Q: The target is an ABM domain-containing protein from Variovorax sp. PBS-H4.

Target sequence: MDNILRTWTFWIRTPLREECRAHLEQGKLKEMQAAPGNRRAAALFRDRGDGTTVVVVMSIWDSMESIRAFAGEDHEQPSIDAADKSKLFDREPVVRHYTVSDWDSLDRLPPGCLPDLGE

Starting minibinder: MDDDDDDFEAQLAWFLAVLEQLLKRLEEQAGGSDDPPEAQRQEQQLRELIEELREMLREERERD

This is the structural model for those sequences.
């Protein structure tokens, strides 16, 4: 009964941030959220101050089978269309997966469990 | 459309908590210190992702 965290990180030029957010929300995030076995999906953004923005796409799935049904046989390869590919400043070459063996315990984590941010 | 910032911070905090628990478990499994290179790479990649999300959360807290 292990859930899977699926994550992929890429970078864009900061002026593209809102276009990227809208494209993900209306496309890939919507597709993930509707896919059988998906439990959560989000895209997280941070402007780095050097003119680039990091984008982390994260999702929780109930199995690798559900991920393969969504992403296809080569599930470690990011799925990105040609128009989006030309907008990338940089990217991680593969999608990473982690097994979340204690999903029920993680579901009970308090929302305000924030780390020390180095004050 | 009205409370998107609150939803983003909560979602960010939730994913950060998941990542921190994953790192803790990987570190417990690696307590022998002679981890294979793949396990070391997984831990380092996870630490880098955690630091990125921590910076995201710090910046979100500094916004209105």

A: All structures and outcomes here are computed predictions, plausible but not verified by measurement.

Q: The first design carries L12D, at a leucine in the binder's helix 2 that only grazes target L44. What happens?

A: The modelled interaction gets much weaker, so the starting design remains the running best. D12 sits against target L44, while binder F8 loses its contact there. Holding a charged carboxylate against a hydrophobic side chain is probably costly.

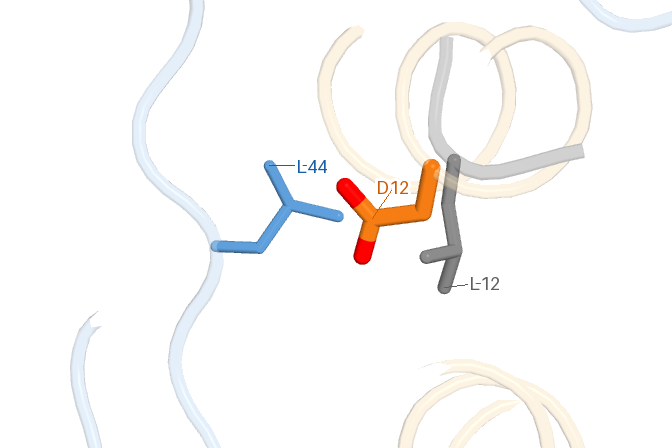
L12D beside target L44, with the old side chain gray, the new one orange and the target residue blue. Dashes in these pictures mark polar contacts in a single prediction; only those that persist from model to model count as bonds in the text.

Q: What about D4L+L22P? Binder D4, in helix 1, has no steady target contact, while L22, in helix 2, rests on target Y98 and V100.

A: This design is predicted to bind better and becomes the running best. P22 keeps both contacts, and binder W14, V18 and L19 now reach target L109, L106 and L5, respectively, though binder R25 loses its salt bridge to target D102. Proline usually disturbs a helix, but here it may adjust helix 2 for better hydrophobic packing. Neither mutation can be credited alone.

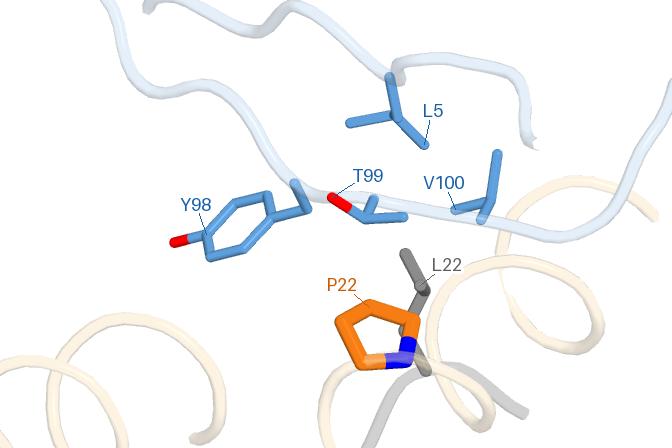
L22P with target L5, Y98, T99 and V100.

Q: Binder Q11, in helix 2, lightly brushes target A42 and L44. How does Q11K fare?

A: It is predicted to bind worse and is dropped. K11 finds no steady partner, and binder R25 stops packing against target T99. The contacts offer little further explanation.

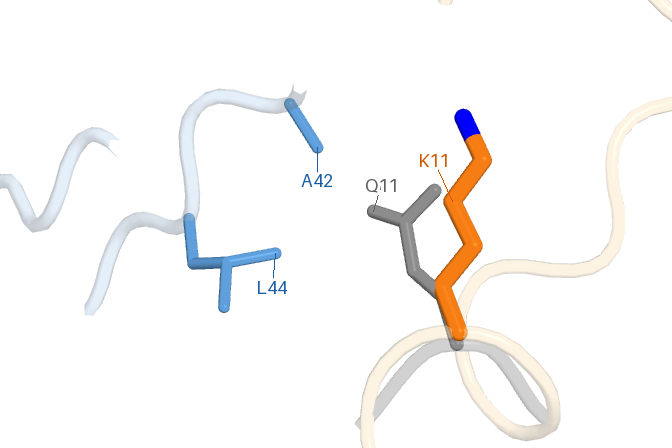
Q11K near target A42 and L44.

Q: In helix 3, binder M56 lies across target L44, F45 and R46. What does M56K do?

A: It is predicted to destabilize the complex severely, and the binder can no longer be placed reliably. Lysine probably suits this largely hydrophobic contact poorly, and would bring a positive charge near target R46. Methionine stays.

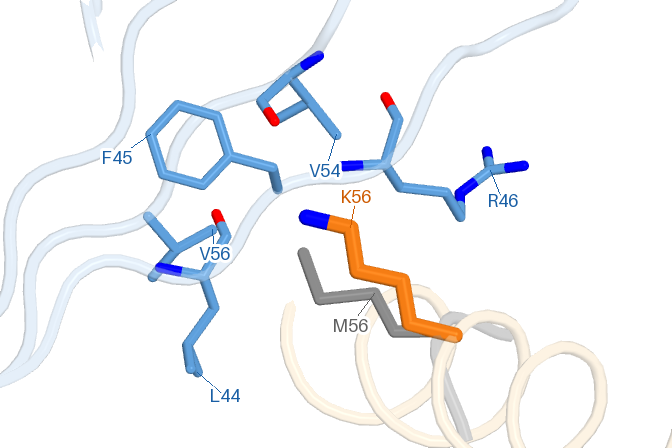
M56K laid onto the earlier design's pose, with target L44, F45 and R46.

Q: And F15R? This helix 2 phenylalanine touches target R40, A42, M58 and I60.

A: The prediction is much worse binding, with no dependable bound arrangement, so F15 stays. The ring likely covers a hydrophobic patch where arginine would bury a charge beside target R40.

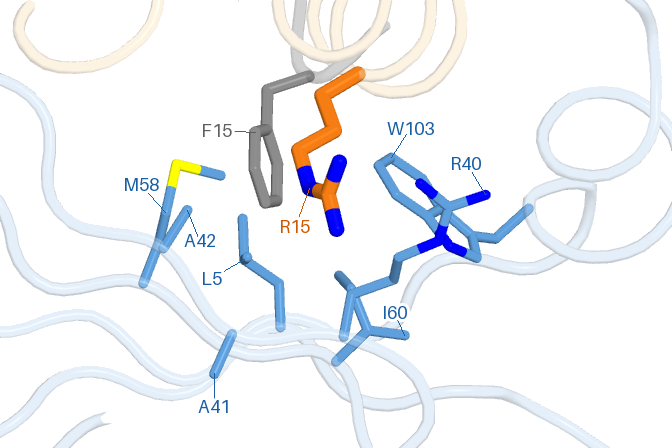
F15R among target L5, R40, A42, M58 and I60.

Q: Q21T+R25W changes two polar residues in helix 2. Binder Q21 hydrogen-bonds to target S101, including its backbone, while binder R25 lies against target T99 and bonds to its backbone. What is the result?

A: The modelled interaction gets weaker, and both mutations are discarded. T21 only skims target S101, and W25 makes no lasting contact. Losing the hydrogen bonds to this target strand is the likely cause, though each mutation's share is unknown.

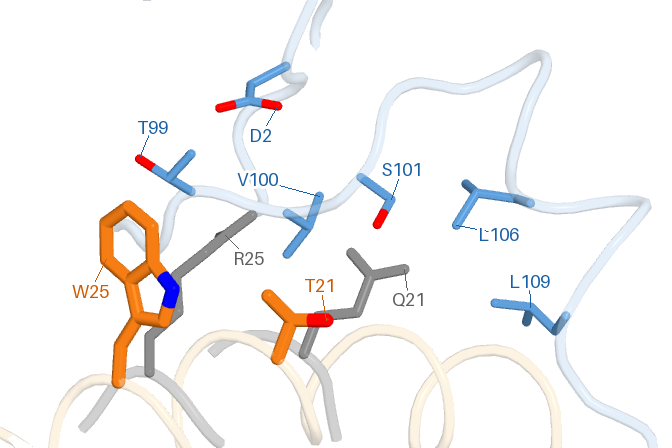
Q21T+R25W with target T99, V100 and S101.

Q: How does L4F+L49F do? Binder L4 has no steady partner, and L49, in helix 3, sits against target V56.

A: The pair is predicted to be highly damaging and is not kept. No trustworthy pose emerges. A phenyl ring may be too bulky at position 49, but an effect from position 4 cannot be excluded.

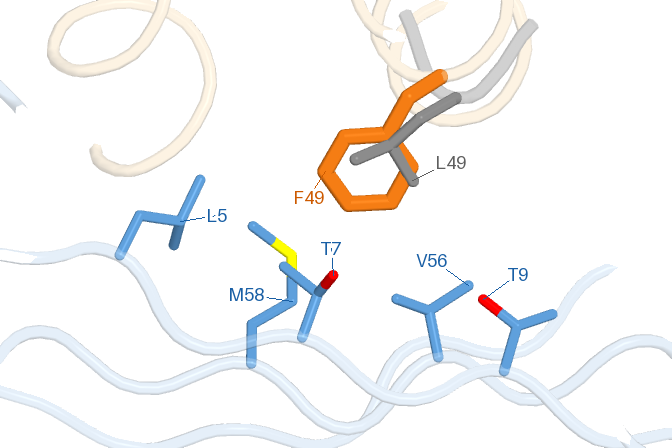
L49F with target T7, V56 and M58.

Q: Binder L16, in helix 2, has no consistent target contact in the running best. What comes of L16F?

A: Predicted binding is much worse, so leucine remains. F16 just grazes target P115, and a hydrogen bond to target S101 passes from binder Q21 to binder R25. These small changes do not explain so large a loss.

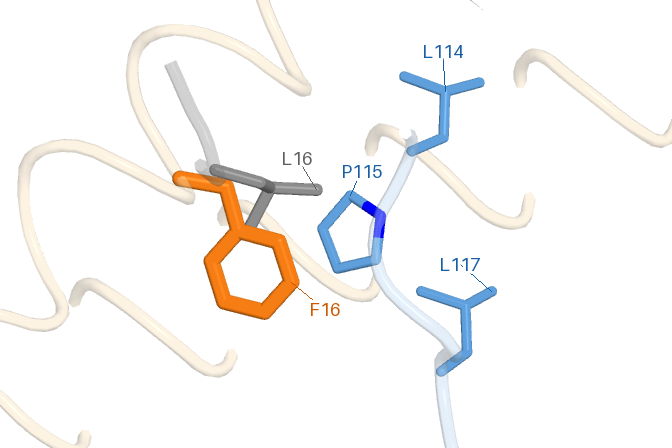
L16F near target L114, P115 and L117.

Q: D35G+E55R alters a binder loop residue with no steady target contact and a helix 3 glutamate that leans on target R46. What follows?

A: The pair is predicted to stabilize the complex and joins the running best. G35 has no steady partner either, and R55 still lies against target R46 despite their like charges. Binder L26 gains target Y98 and binder R54 gains target L117, while binder F15 loses target R40 and binder L53 loses target L44. A more flexible loop might let the helices settle differently, but the two mutations' effects cannot be separated.

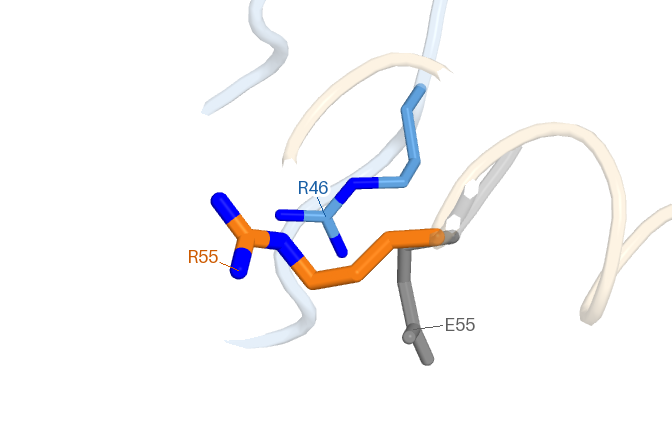
E55R beside target R46.

Q: In helix 3, binder R54 now touches target L117, and binder E59 packs against target R46 and forms a salt bridge with it. What about R54W+E59Y?

A: The modelled interaction weakens, leaving the running best unchanged. W54 reaches target L114 and L117, and binder A10 meets target P111. However, Y59 touches target R46 without a salt bridge, and binder L49 leaves target V56. Those losses may outweigh the added packing.

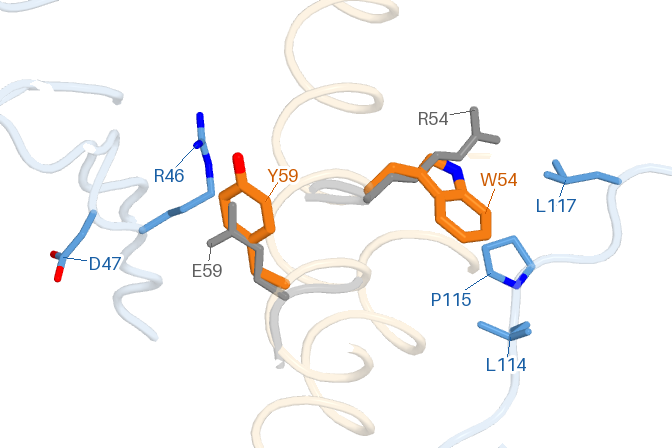
R54W+E59Y with target R46, L114 and L117.

Q: What if binder Q11, in glancing contact with target A42 and L44, is shortened by Q11N?

A: That is predicted to be damaging and is set aside. N11 only brushes target R40, while binder F15, R54 and L57 lose target A42, L117 and L114, respectively. Since lysine also fares worse, glutamine may support the surrounding fit indirectly.

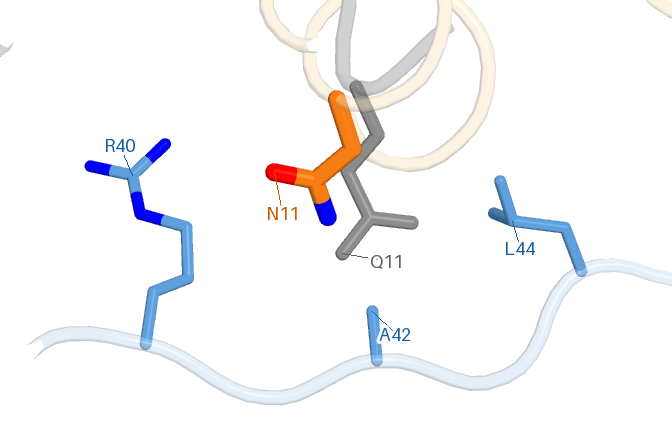
Q11N with target R40, A42 and L44.

Q: Q11N+Q45N adds a similar shortening in helix 3, where binder Q45 rests on target R96 and makes a backbone hydrogen bond with it. How does that compare with the running best?

A: It is predicted to bind worse, so both glutamines stay. N11 skims target R40 and A42, and N45 touches target R96 without the hydrogen bond. Binder P22, R54 and L57 lose target Y98, L117 and L114, respectively. The missing bond may matter, but Q11N is already unfavorable alone.

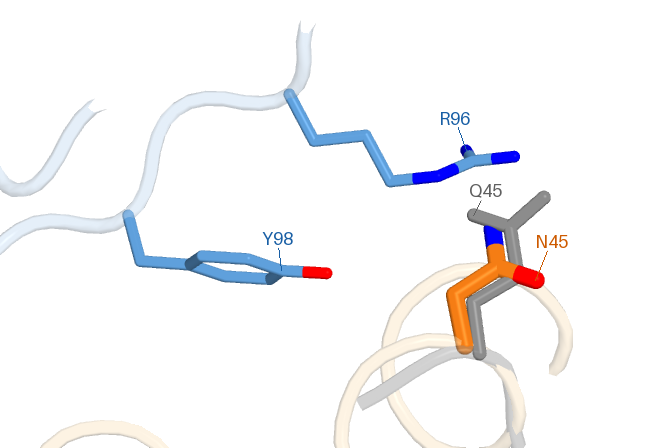
Q45N with target R96 and Y98.

Q: D64Q changes the binder's C-terminal residue, which has no steady target contact. What is the effect?

A: It is predicted to be advantageous and is carried forward. Q64 has no steady partner either, and binder R54 and L57 lose target L117 and L114. The mutation removes a negative charge, but the contacts do not account for the gain.

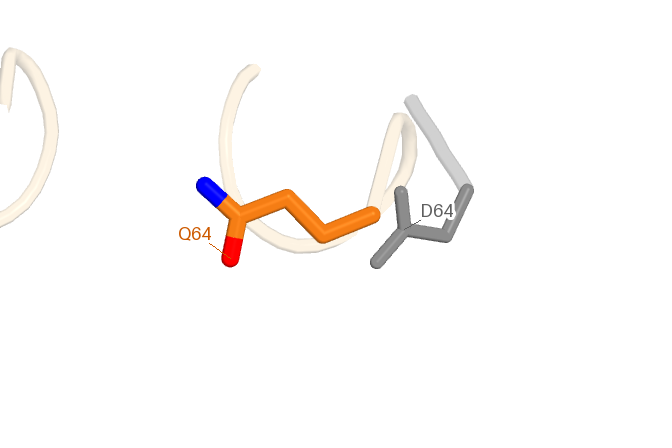
D64Q, with no target residue close enough to be drawn.

Q: In helix 3, binder L49 contacts target V56, and binder L53 now contacts target M58. What happens with L49I+L53E?

A: The modelled interaction gets far weaker, with no reliable placement of the binder, and the pair is rejected. Glutamate probably puts a charge into a hydrophobic contact, and the β-branched isoleucine may also fit less well.

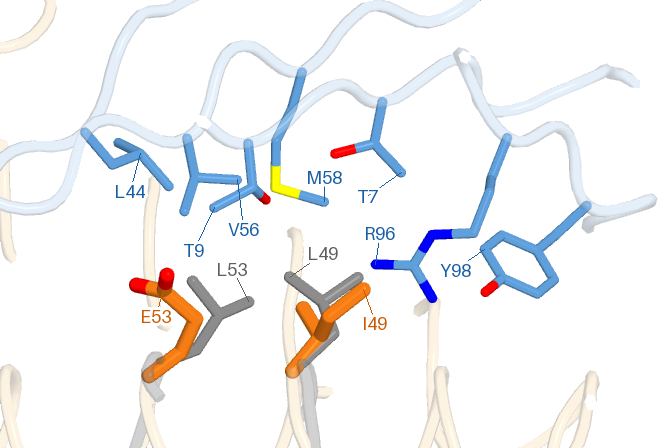
L49I+L53E laid onto the earlier design's pose, with target L44, V56 and M58.

Q: Binder E52 and E59, both in helix 3, form salt bridges with target R46, and E52 also touches target V54. How does E52D+E59K turn out?

A: It is predicted to destabilize the complex greatly, so both glutamates remain. The pose becomes too uncertain to read contacts from. Aspartate may be too short to reach target R46, while lysine would likely repel it.

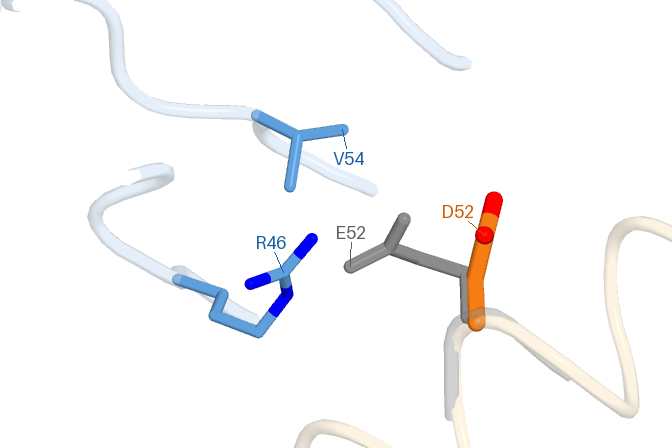
E52D laid onto the earlier design's pose, with target R46 and V54.

Q: And E52M+L53V, replacing that same glutamate and the binder leucine against target M58?

A: This design is predicted to bind much worse and is not adopted. The binder shifts: M52 lies against target R46 and V56 with no salt bridge, and V53 hardly reaches target L44. Binder L19 gains target M58, but binder F8 loses target L44 and binder F15 loses target L5 and I60. Removing a charge pair while shrinking a hydrophobic side chain may unseat both helices.

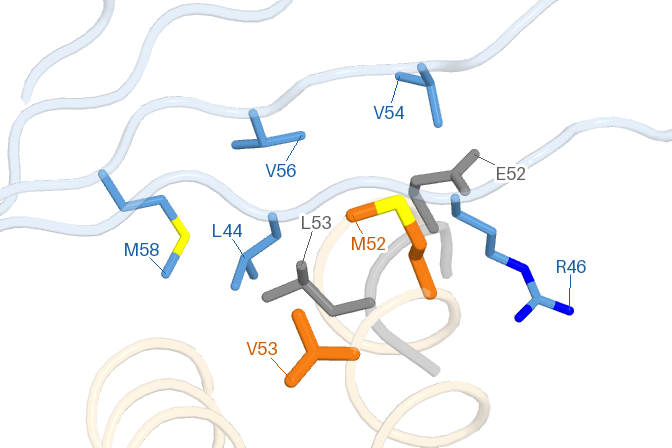
E52M+L53V with target L44, R46, V54, V56 and M58.

Q: Which design is best overall?

A: The one carrying D4L+L22P+D35G+E55R+D64Q, which is predicted to bind far better than the start, with a confidently modelled interface.

Its sequence: MDDLDDDFEAQLAWFLAVLEQPLKRLEEQAGGSDGPPEAQRQEQQLRELIEELRRMLREERERQ

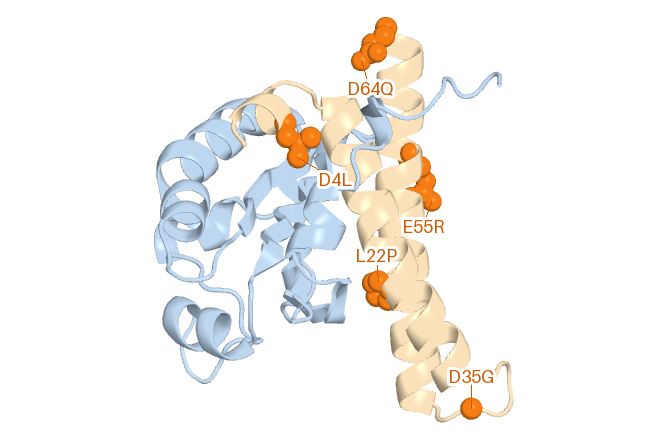
The whole final complex, with the target pale blue, the binder pale orange and side chains that differ from the start as orange spheres.

Q: What does this target want from a binder?

A: The predictions favor two helices laying hydrophobic side chains across the target's strands. In helix 2, binder F15 covers target L5, A42, M58 and I60. Binder W14, never mutated, spans target R40, I60, W103, L106 and L109, and binder P22 meets target Y98 and V100. In helix 3, the favored residues are leucines at 49 and 53, against target V56 and M58, and methionine at 56, against target L44, F45 and R46.

Around that core, the predictions favor long polar side chains. Binder E52 and E59 pair with target R46, while binder Q21, R25 and Q45 hydrogen-bond to target S101, T99 and R96, respectively. Much of this evidence comes from paired mutations, so individual contributions are uncertain.

They disfavor designs that put charges at binder positions 12, 15, 53 or 56, put phenylalanine at 16 or 49, replace Q11 with lysine or asparagine, or give up the salt bridges to target R46.